# Editing a nanobody against a DUF982 protein

The target is a DUF982 domain-containing protein from Phyllobacteriaceae.

Target sequence: MAGEAAVQFSVSVWVRDGEIGVSPISTVEEALAFIKEWPVDKRGPLYFVASNSLESAVSKSIAADEARARFMDFCDEAGVLAEGRIAL

Starting nanobody, numbered sequentially along the chain: QVQLQESGGGLVQAGGSLRLSCAAAGRTDSIDYIGWFRQAPGKEREFVGTMFIATGIPYYADSVKGRFIISRDNAKNTVYLQMNSLKPEDTAVYYCAAYVRDSVLGRWIPYWGQGTQVTVSS

Folding the sequences together gives this model.
């Protein structure tokens, strides 16, 4: 079914994974999995912006790249965004 | 450089509705997100919901989703929080908050209003 494929970002979001690692997040579903692990007591406003946006992109209420932008805002707030430093 | 003024708080019966307003002034063109937090006595400040200004799309905490609605009046730089189906646990001081990305400091800067009390009685 055409609508069952993973919802792709046009450009991956690179996130810090541990002390020195970086990992690509390439789909809405991957971003949801990443954000689900974020500690409840550390969820600022941009966590909820990202969570809502990603769910809306799954239901196709918004474009995947709009959700990508909101997820990047969260990653920036959380200190895990590696944007602009893909090749460390 | 952003000033926020809340209004519309008060006492309401459980199951009732109330609408809060937040008027923004100052460098309002710099605001990326504007929304609402709340703080009940003895608890930490809790996120309620926010709007991404460029698109007007609102986002909510799970505890209020489906009951609270954020909207805006662009002509008056005002954001609203419509609170429906209110419960005693919604009792709190509600704060308007604006988030501005400061590219020089490389961080998000919050601006806060002084808060408005909402009391929901059973």
């Amino acid at each position: 079914m055409a609508g069952e494929a993973a919802v792709q970002f046009s450009v991956s979001v690179w996130v810090r994974d541990g002390e020195i690692g970086v990992s690509p997040i390439s789909t809405v579903e991957e971003a949801l999995a990443f954000i689900k692990e974020w500690p409840v007591d550390k969820r600022g406003p941009l966590y909820f912006v990202a969570s809502n946006s990603l769910e809306s992109a799954v239901s196709k209420s918004i474009a995947a790249d709009e959700a990508r932008a909101r997820f990047m805002d969260f990653c920036d707030e959380a200190g895990v965004l590696a944007e602009g430093r893909i090749a460390l | 450089q952003v000033q926020l003024q809340e209004s519309g708080g008060g006492l309401v019966q459980a199951g009732g509705s109330l609408r809060l307003s937040c008027a923004a002034a100052g460098r309002t063109d710099s605001i990326d997100y504007i929304g609402w937090f709340r703080q009940a006595p003895g608890k930490e400040r809790e996120f309620v919901g926010t709007m991404f200004i460029a698109t007007g799309i609102p986002y909510y905490a799970d505890s209020v989703k489906g009951r609270f609605i954020i909207s805006r009046d662009n002509a008056k730089n005002t954001v609203y929080l419509q609170m429906n189906s209110l419960k005693p646990e919604d009792t709190a001081v509600y704060y308007c908050a604006a988030y501005v990305r400061d590219s020089v400091l490389g961080r998000w800067i919050p601006y806060w209003g002084q808060g408005t009390q909402v009391t929901v009685s059973s």

The interfaces here are predicted structures, and every change in binding is computed from them, not measured.

## Round 1: F52Y+R101K

F52Y+R101K ranks worse than the starting design, which remains our template. In CDR2, the binder's F52 rests against target R70; tyrosine keeps that contact and adds a hydrogen bond. In CDR3, lysine preserves the salt bridge that R101 makes with target D76. Both swaps look harmless, so the contacts don't explain the decline, and we can't assign it to either edit.

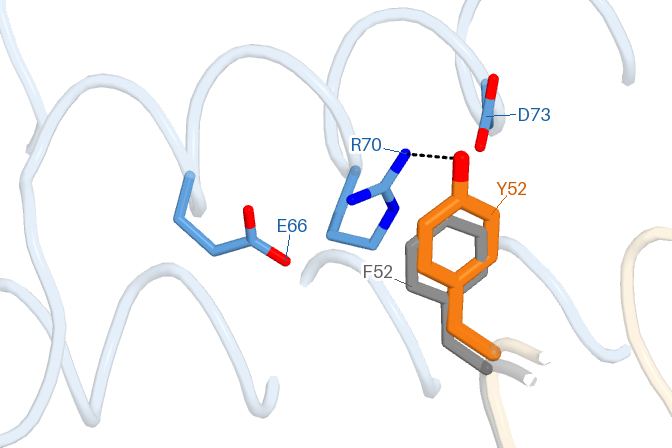
F52Y beside target E66, R70 and D73, with the old side chain gray, the new one orange and target residues blue. The close-ups each come from a single predicted structure, whose polar contacts are dashed; the text counts only contacts that most of the models share.

## Round 2: F52L+Y99S

F52L+Y99S comes out far behind in the prediction. The template's Y99, in CDR3, lies against target P45, L46 and E77 and hydrogen-bonds to E77. Serine has a hydroxyl too, but lacks the ring's surface and reach. That is a plausible cause, though the side chain facing target R70 changes as well, and the variant can't be placed reliably on the target.

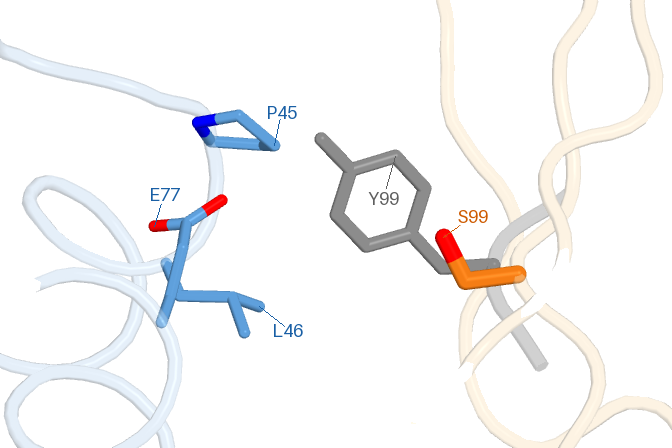
Y99S laid onto the template's pose, with target P45, L46 and E77.

## Round 3: Y33D+P58T

Y33D+P58T is predicted to diminish binding sharply. Y33, in CDR1, covers target L46 and V49, leans on D73, and hydrogen-bonds to R70 and D73. Aspartate would give up the ring and bring a negative charge near D73, which may be why no dependable complex emerges. The binder's P58 has no stable target contact, although replacing a proline could alter the shape of CDR2.

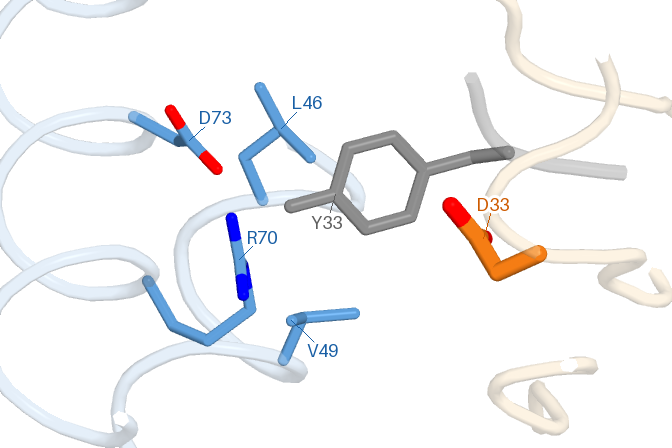
Y33D with target L46, V49, R70 and D73.

## Round 4: T55R+W108H

With T55R+W108H, the design ranks far worse. The binder's T55, in CDR2, makes no lasting contact, whereas W108 in CDR3 spreads across target L46, D73 and E77 and hydrogen-bonds to D76. Histidine is smaller and more polar, and probably can't cover the same surface. The variant's placement is uncertain, however, and the new arginine may contribute.

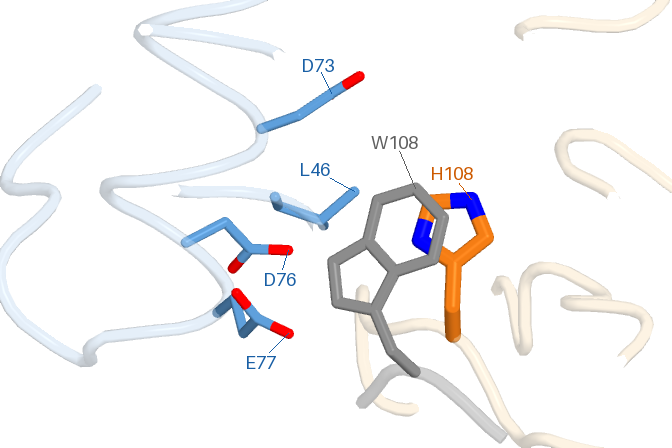
W108H superimposed on the template's pose, near target L46, D73, D76 and E77.

## Round 5: F52D+W108H

The prediction puts F52D+W108H far behind the template. One might expect an aspartate at binder position 52 to pair with target R70, but there is no trustworthy binding mode in which to check. This round and the previous one share W108H, which strengthens the suspicion that the indole matters without isolating its effect.

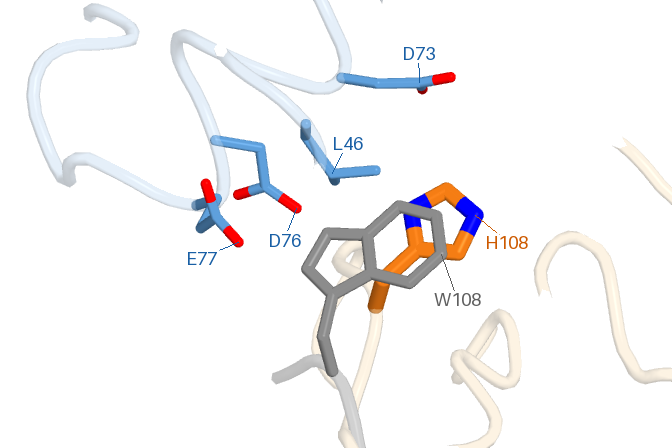
W108H among target L46, D73, D76 and E77.

## Round 6: P58H+Y59S

P58H+Y59S, at adjacent CDR2 positions, ranks far worse. The template's Y59 lies along target V49, N52 and S53 and also reaches R70. Serine is too short to span that helical surface, and losing the neighboring proline may loosen the backbone. Either could explain why the predicted complex becomes unreliable.

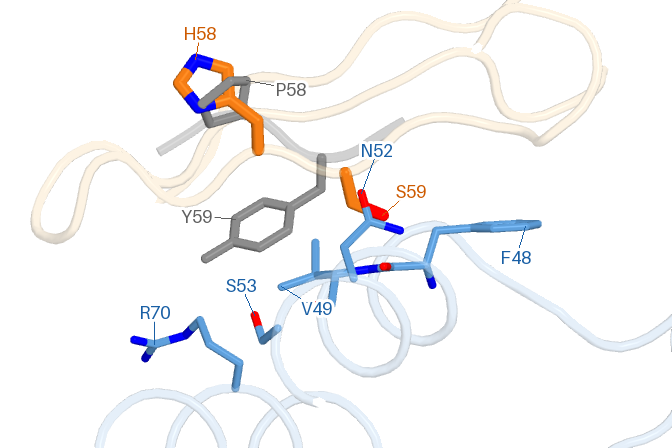
P58H+Y59S laid onto the template's pose, with target F48, V49, N52, S53 and R70.

## Round 7: D32N+F52L

D32N+F52L ranks better and becomes the template. Leucine sits against target R70 as phenylalanine does, so that contact needs no aromatic ring, and Y99S now looks the likelier culprit in round 2. Binder position 32, in CDR1, has no consistent contact before or after, though removing its negative charge might help near an acidic surface. Meanwhile, the binder's Y33 stops packing against target D73 but keeps its hydrogen bonds. The contacts offer no clear reason for the gain, and either edit could be responsible.

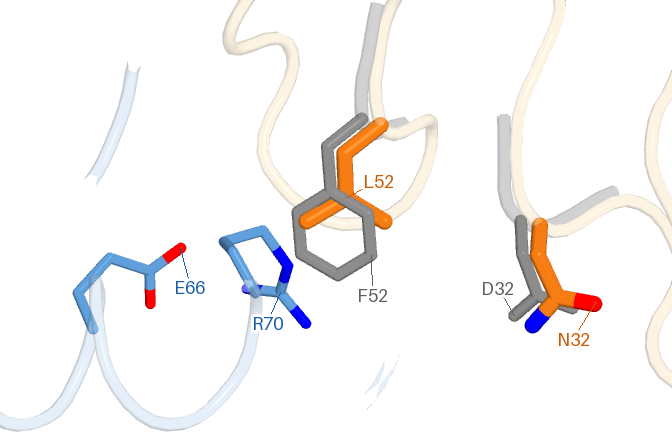
D32N+F52L with target E66 and R70.

## Round 8: Y33R+Y59F

Against the new template, Y33R+Y59F comes out far behind in the prediction. The binder's R33 touches target L46 and forms a salt bridge with E77, but gives up tyrosine's contact with V49 and its hydrogen bonds to R70 and D73. Binder F59 keeps target V49 and N52 and adds F48.

The whole nanobody shifts. Its T50 picks up target P45, while its L52 leaves target R70, its Y99 leaves target L46, and its Y60 backbone loses a hydrogen bond to target N52. The new salt bridge apparently can't pay for so much disruption.

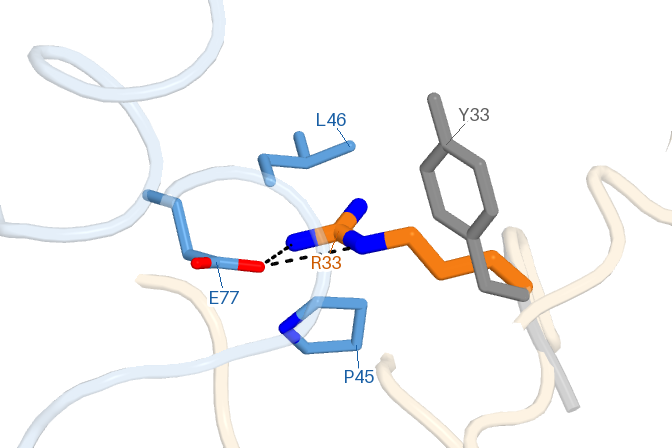
Y33R with the old binder laid onto the new pose, beside target P45, L46 and E77.

## Round 9: Y33R

Y33R alone is predicted to diminish binding severely. This time there is no convincing placement at all, so the arginine is damaging even with the binder's Y59 intact. Tyrosine seems to suit this mixed site because it offers a ring to target L46 and V49 and a neutral hydroxyl to the oppositely charged R70 and D73. Arginine might attract D73, but would also repel R70.

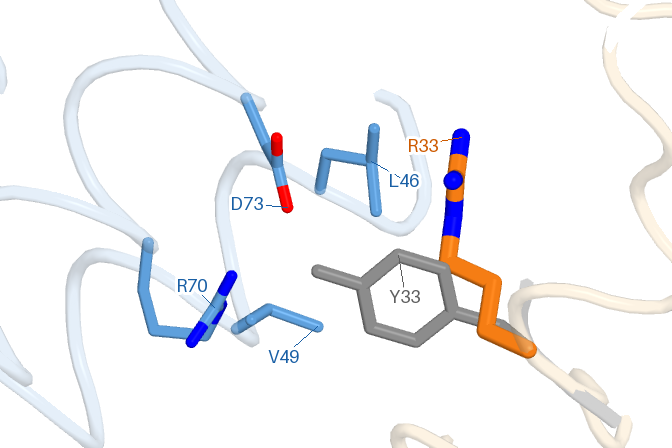
Y33R superimposed on the template's pose, with target L46, V49, R70 and D73.

## Round 10: Y33E+R101G

Y33E+R101G ranks far worse. Its binding mode is unresolved, so we have to reason from the template. Glutamate would put a carboxylate near target D73 and the nonpolar L46 and V49, while glycine removes the salt bridge to target D76 and may make CDR3 floppier. Both edits could hurt, but charges of either sign at binder position 33 have now accompanied large losses.

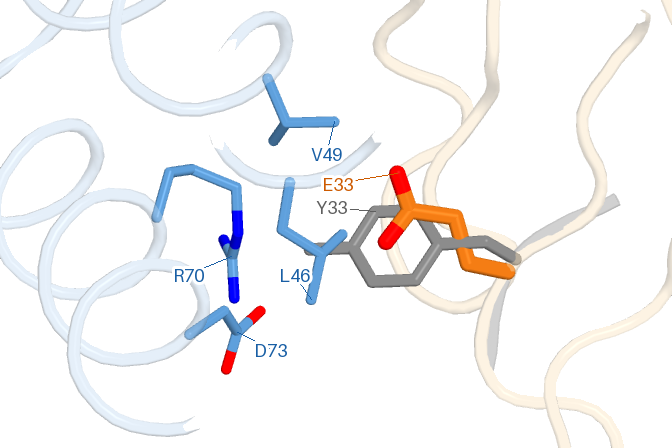
Y33E laid onto the template's pose, near target L46, V49, R70 and D73.

## Round 11: P110M

P110M is predicted to boost binding and is carried forward. The CDR3 proline has no regular partner on the target, whereas methionine reaches target P45, which the binder's F37 and Y99 already touch. A long, flexible, nonpolar side chain probably extends that hydrophobic cluster. The gain belongs to this edit, though freeing the backbone from proline may be part of it.

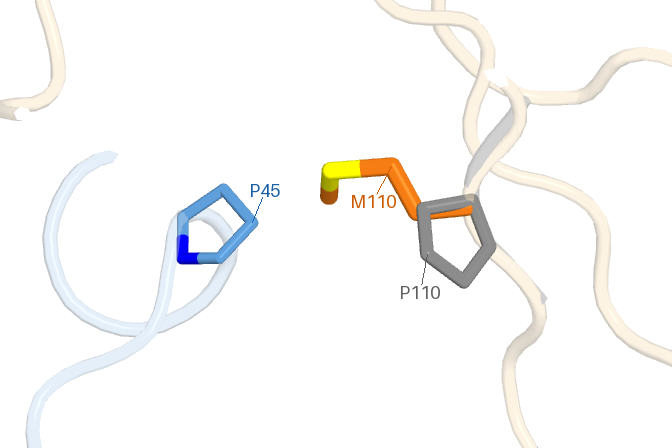
P110M beside target P45.

## Round 12: R101K

On its own, R101K ranks far worse than the updated template. The binder's arginine both packs against target D76 and forms a salt bridge with it; lysine retains only the bridge. Charge alone is evidently not enough, perhaps because the flat guanidinium group offers more surface and better hydrogen-bond geometry to a carboxylate. This also makes R101K a reasonable suspect in round 1.

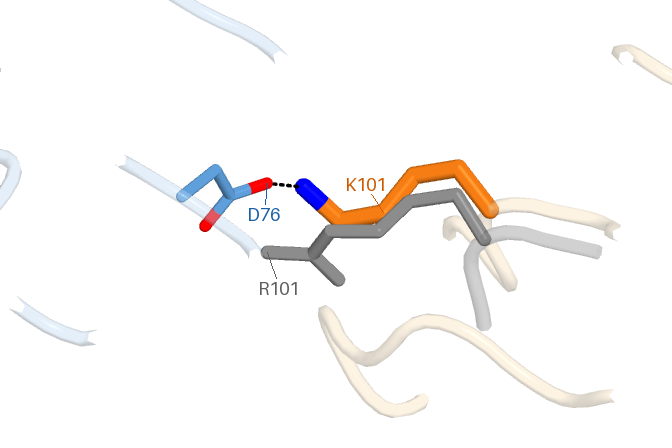
R101K beside target D76.

## Round 13: Y99W+M110A

Predicted binding falls steeply with Y99W+M110A. Tryptophan still meets target P45 and L46 and hydrogen-bonds to E77, but no longer packs against E77. Alanine forfeits methionine's contact with P45. Elsewhere, the binder's Y60 loses its backbone hydrogen bond to target N52, and its R101 loses packing against target D76. The bulkier ring may unsettle the fit, but its effect can't be separated from the loss of methionine.

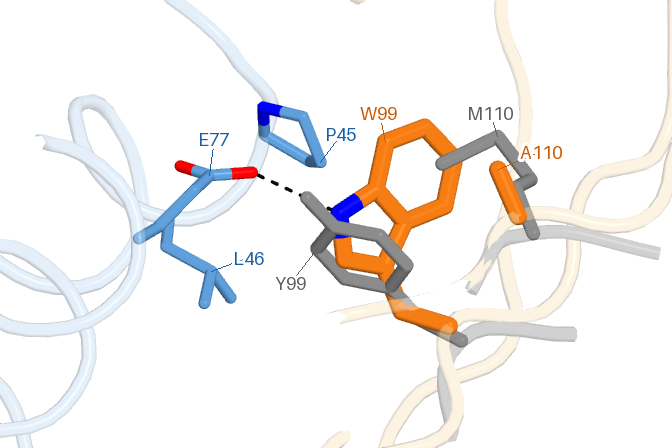
Y99W+M110A with target P45, L46 and E77.

## Round 14: Y59Q+R101H

Y59Q+R101H lands far behind in the prediction. In the template, Y59 rests on target V49 and N52, and R101 holds target D76. Glutamine lacks the broad aromatic face, while histidine is shorter than arginine and mostly uncharged. Weakening separate parts of the interface together could explain why the variant has no well-defined position on the target.

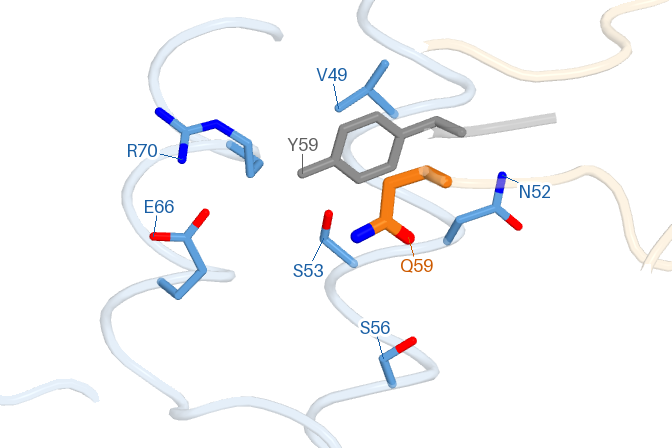
Y59Q with target V49, N52, S53, S56, E66 and R70.

## Round 15: T50L+A54S

T50L+A54S comes out ahead in the prediction, and both CDR2 edits enter the template. Threonine only grazes target V49, while the longer, nonpolar leucine packs properly against it. Binder position 54 has no persistent contact as either alanine or serine. Fuller burial of V49 is the natural explanation, although the edits are not tested separately.

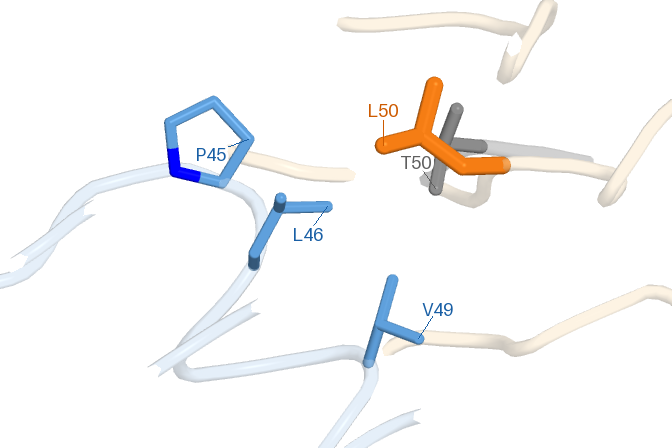
T50L with target P45, L46 and V49.

## Round 16: L52E+I57H

The CDR2 pair L52E+I57H ranks worse. Glutamate lies against target R70 as leucine does, but forms no salt bridge, so it may pay for shedding water with little in return. At binder position 57, a glancing contact with target E66 gives way to an equally faint one with target I62. Neither edit adds a substantial interaction, and either may account for the loss.

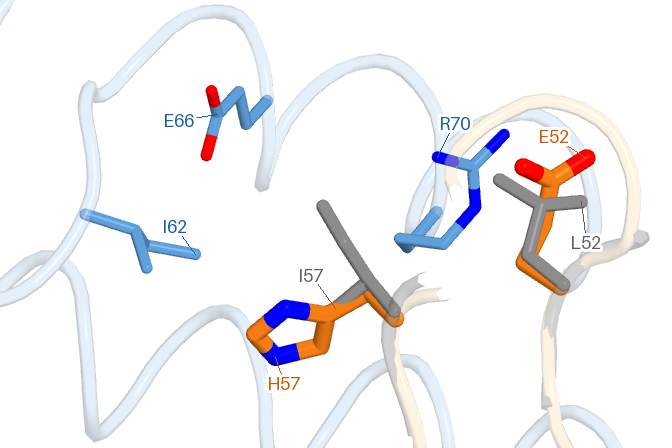
L52E+I57H with target I62, E66 and R70.

## Round 17: R101Y+S103R

R101Y+S103R is predicted to diminish binding, so the template stands. Tyrosine keeps the packing against target D76 but can't make the salt bridge, and the binder's W108 also loses its hydrogen bond to D76. The new arginine, farther along CDR3, finds no steady partner. Read alongside round 12, this suggests that binder position 101 needs both packing and charge.

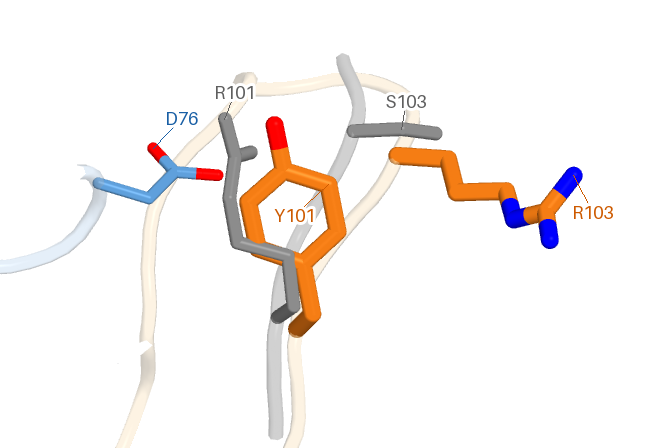
R101Y+S103R with target D76.

## The resulting design

The best design is the template from round 15, carrying D32N+T50L+F52L+A54S+P110M. It ranks far better than the start, and its interface is predicted with confidence.

Final sequence: QVQLQESGGGLVQAGGSLRLSCAAAGRTDSINYIGWFRQAPGKEREFVGLMLISTGIPYYADSVKGRFIISRDNAKNTVYLQMNSLKPEDTAVYYCAAYVRDSVLGRWIMYWGQGTQVTVSS

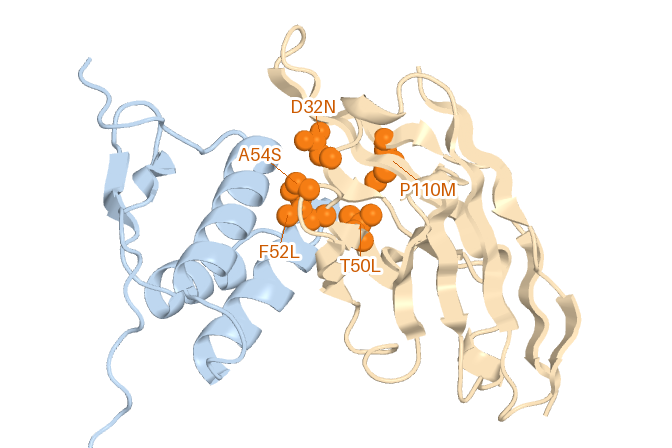
The whole final complex, with the target pale blue, the binder pale orange and side chains that differ from the start as orange spheres.

## What this target wants from a binder

The predictions favor a binder that covers the target's nonpolar helical patch of P45, L46, F48 and V49 while satisfying the charged R70, D73, D76 and E77 beside it. Aromatic side chains with a polar group do both jobs. The binder's Y33, Y99 and W108 all lie against target L46, and they hydrogen-bond to the target's R70/D73 pair, E77 and D76, respectively. At binder position 101 the preference is for arginine, which both packs against D76 and pairs with its charge.

Around that core, the favored design keeps Y59 against target V49, N52 and R70. Its framework, never edited here, puts F37 on target P45, F47 on target F48 and the Y60 backbone on target N52. The predicted gains come with nonpolar side chains: M110 on target P45, L50 on target V49 and L52 on target R70. Only the methionine's benefit is isolated, since each leucine arrives with a second edit.

The predictions argue against a charge at binder position 33 and against replacing R101, even with lysine. On the weaker evidence of paired edits, they also disfavor shrinking Y59, Y99 or W108, enlarging Y99, and putting an acid at position 52. Overall, they favor keeping the aromatic core and its arginine, then adding hydrophobic contact where a side chain falls short of the target.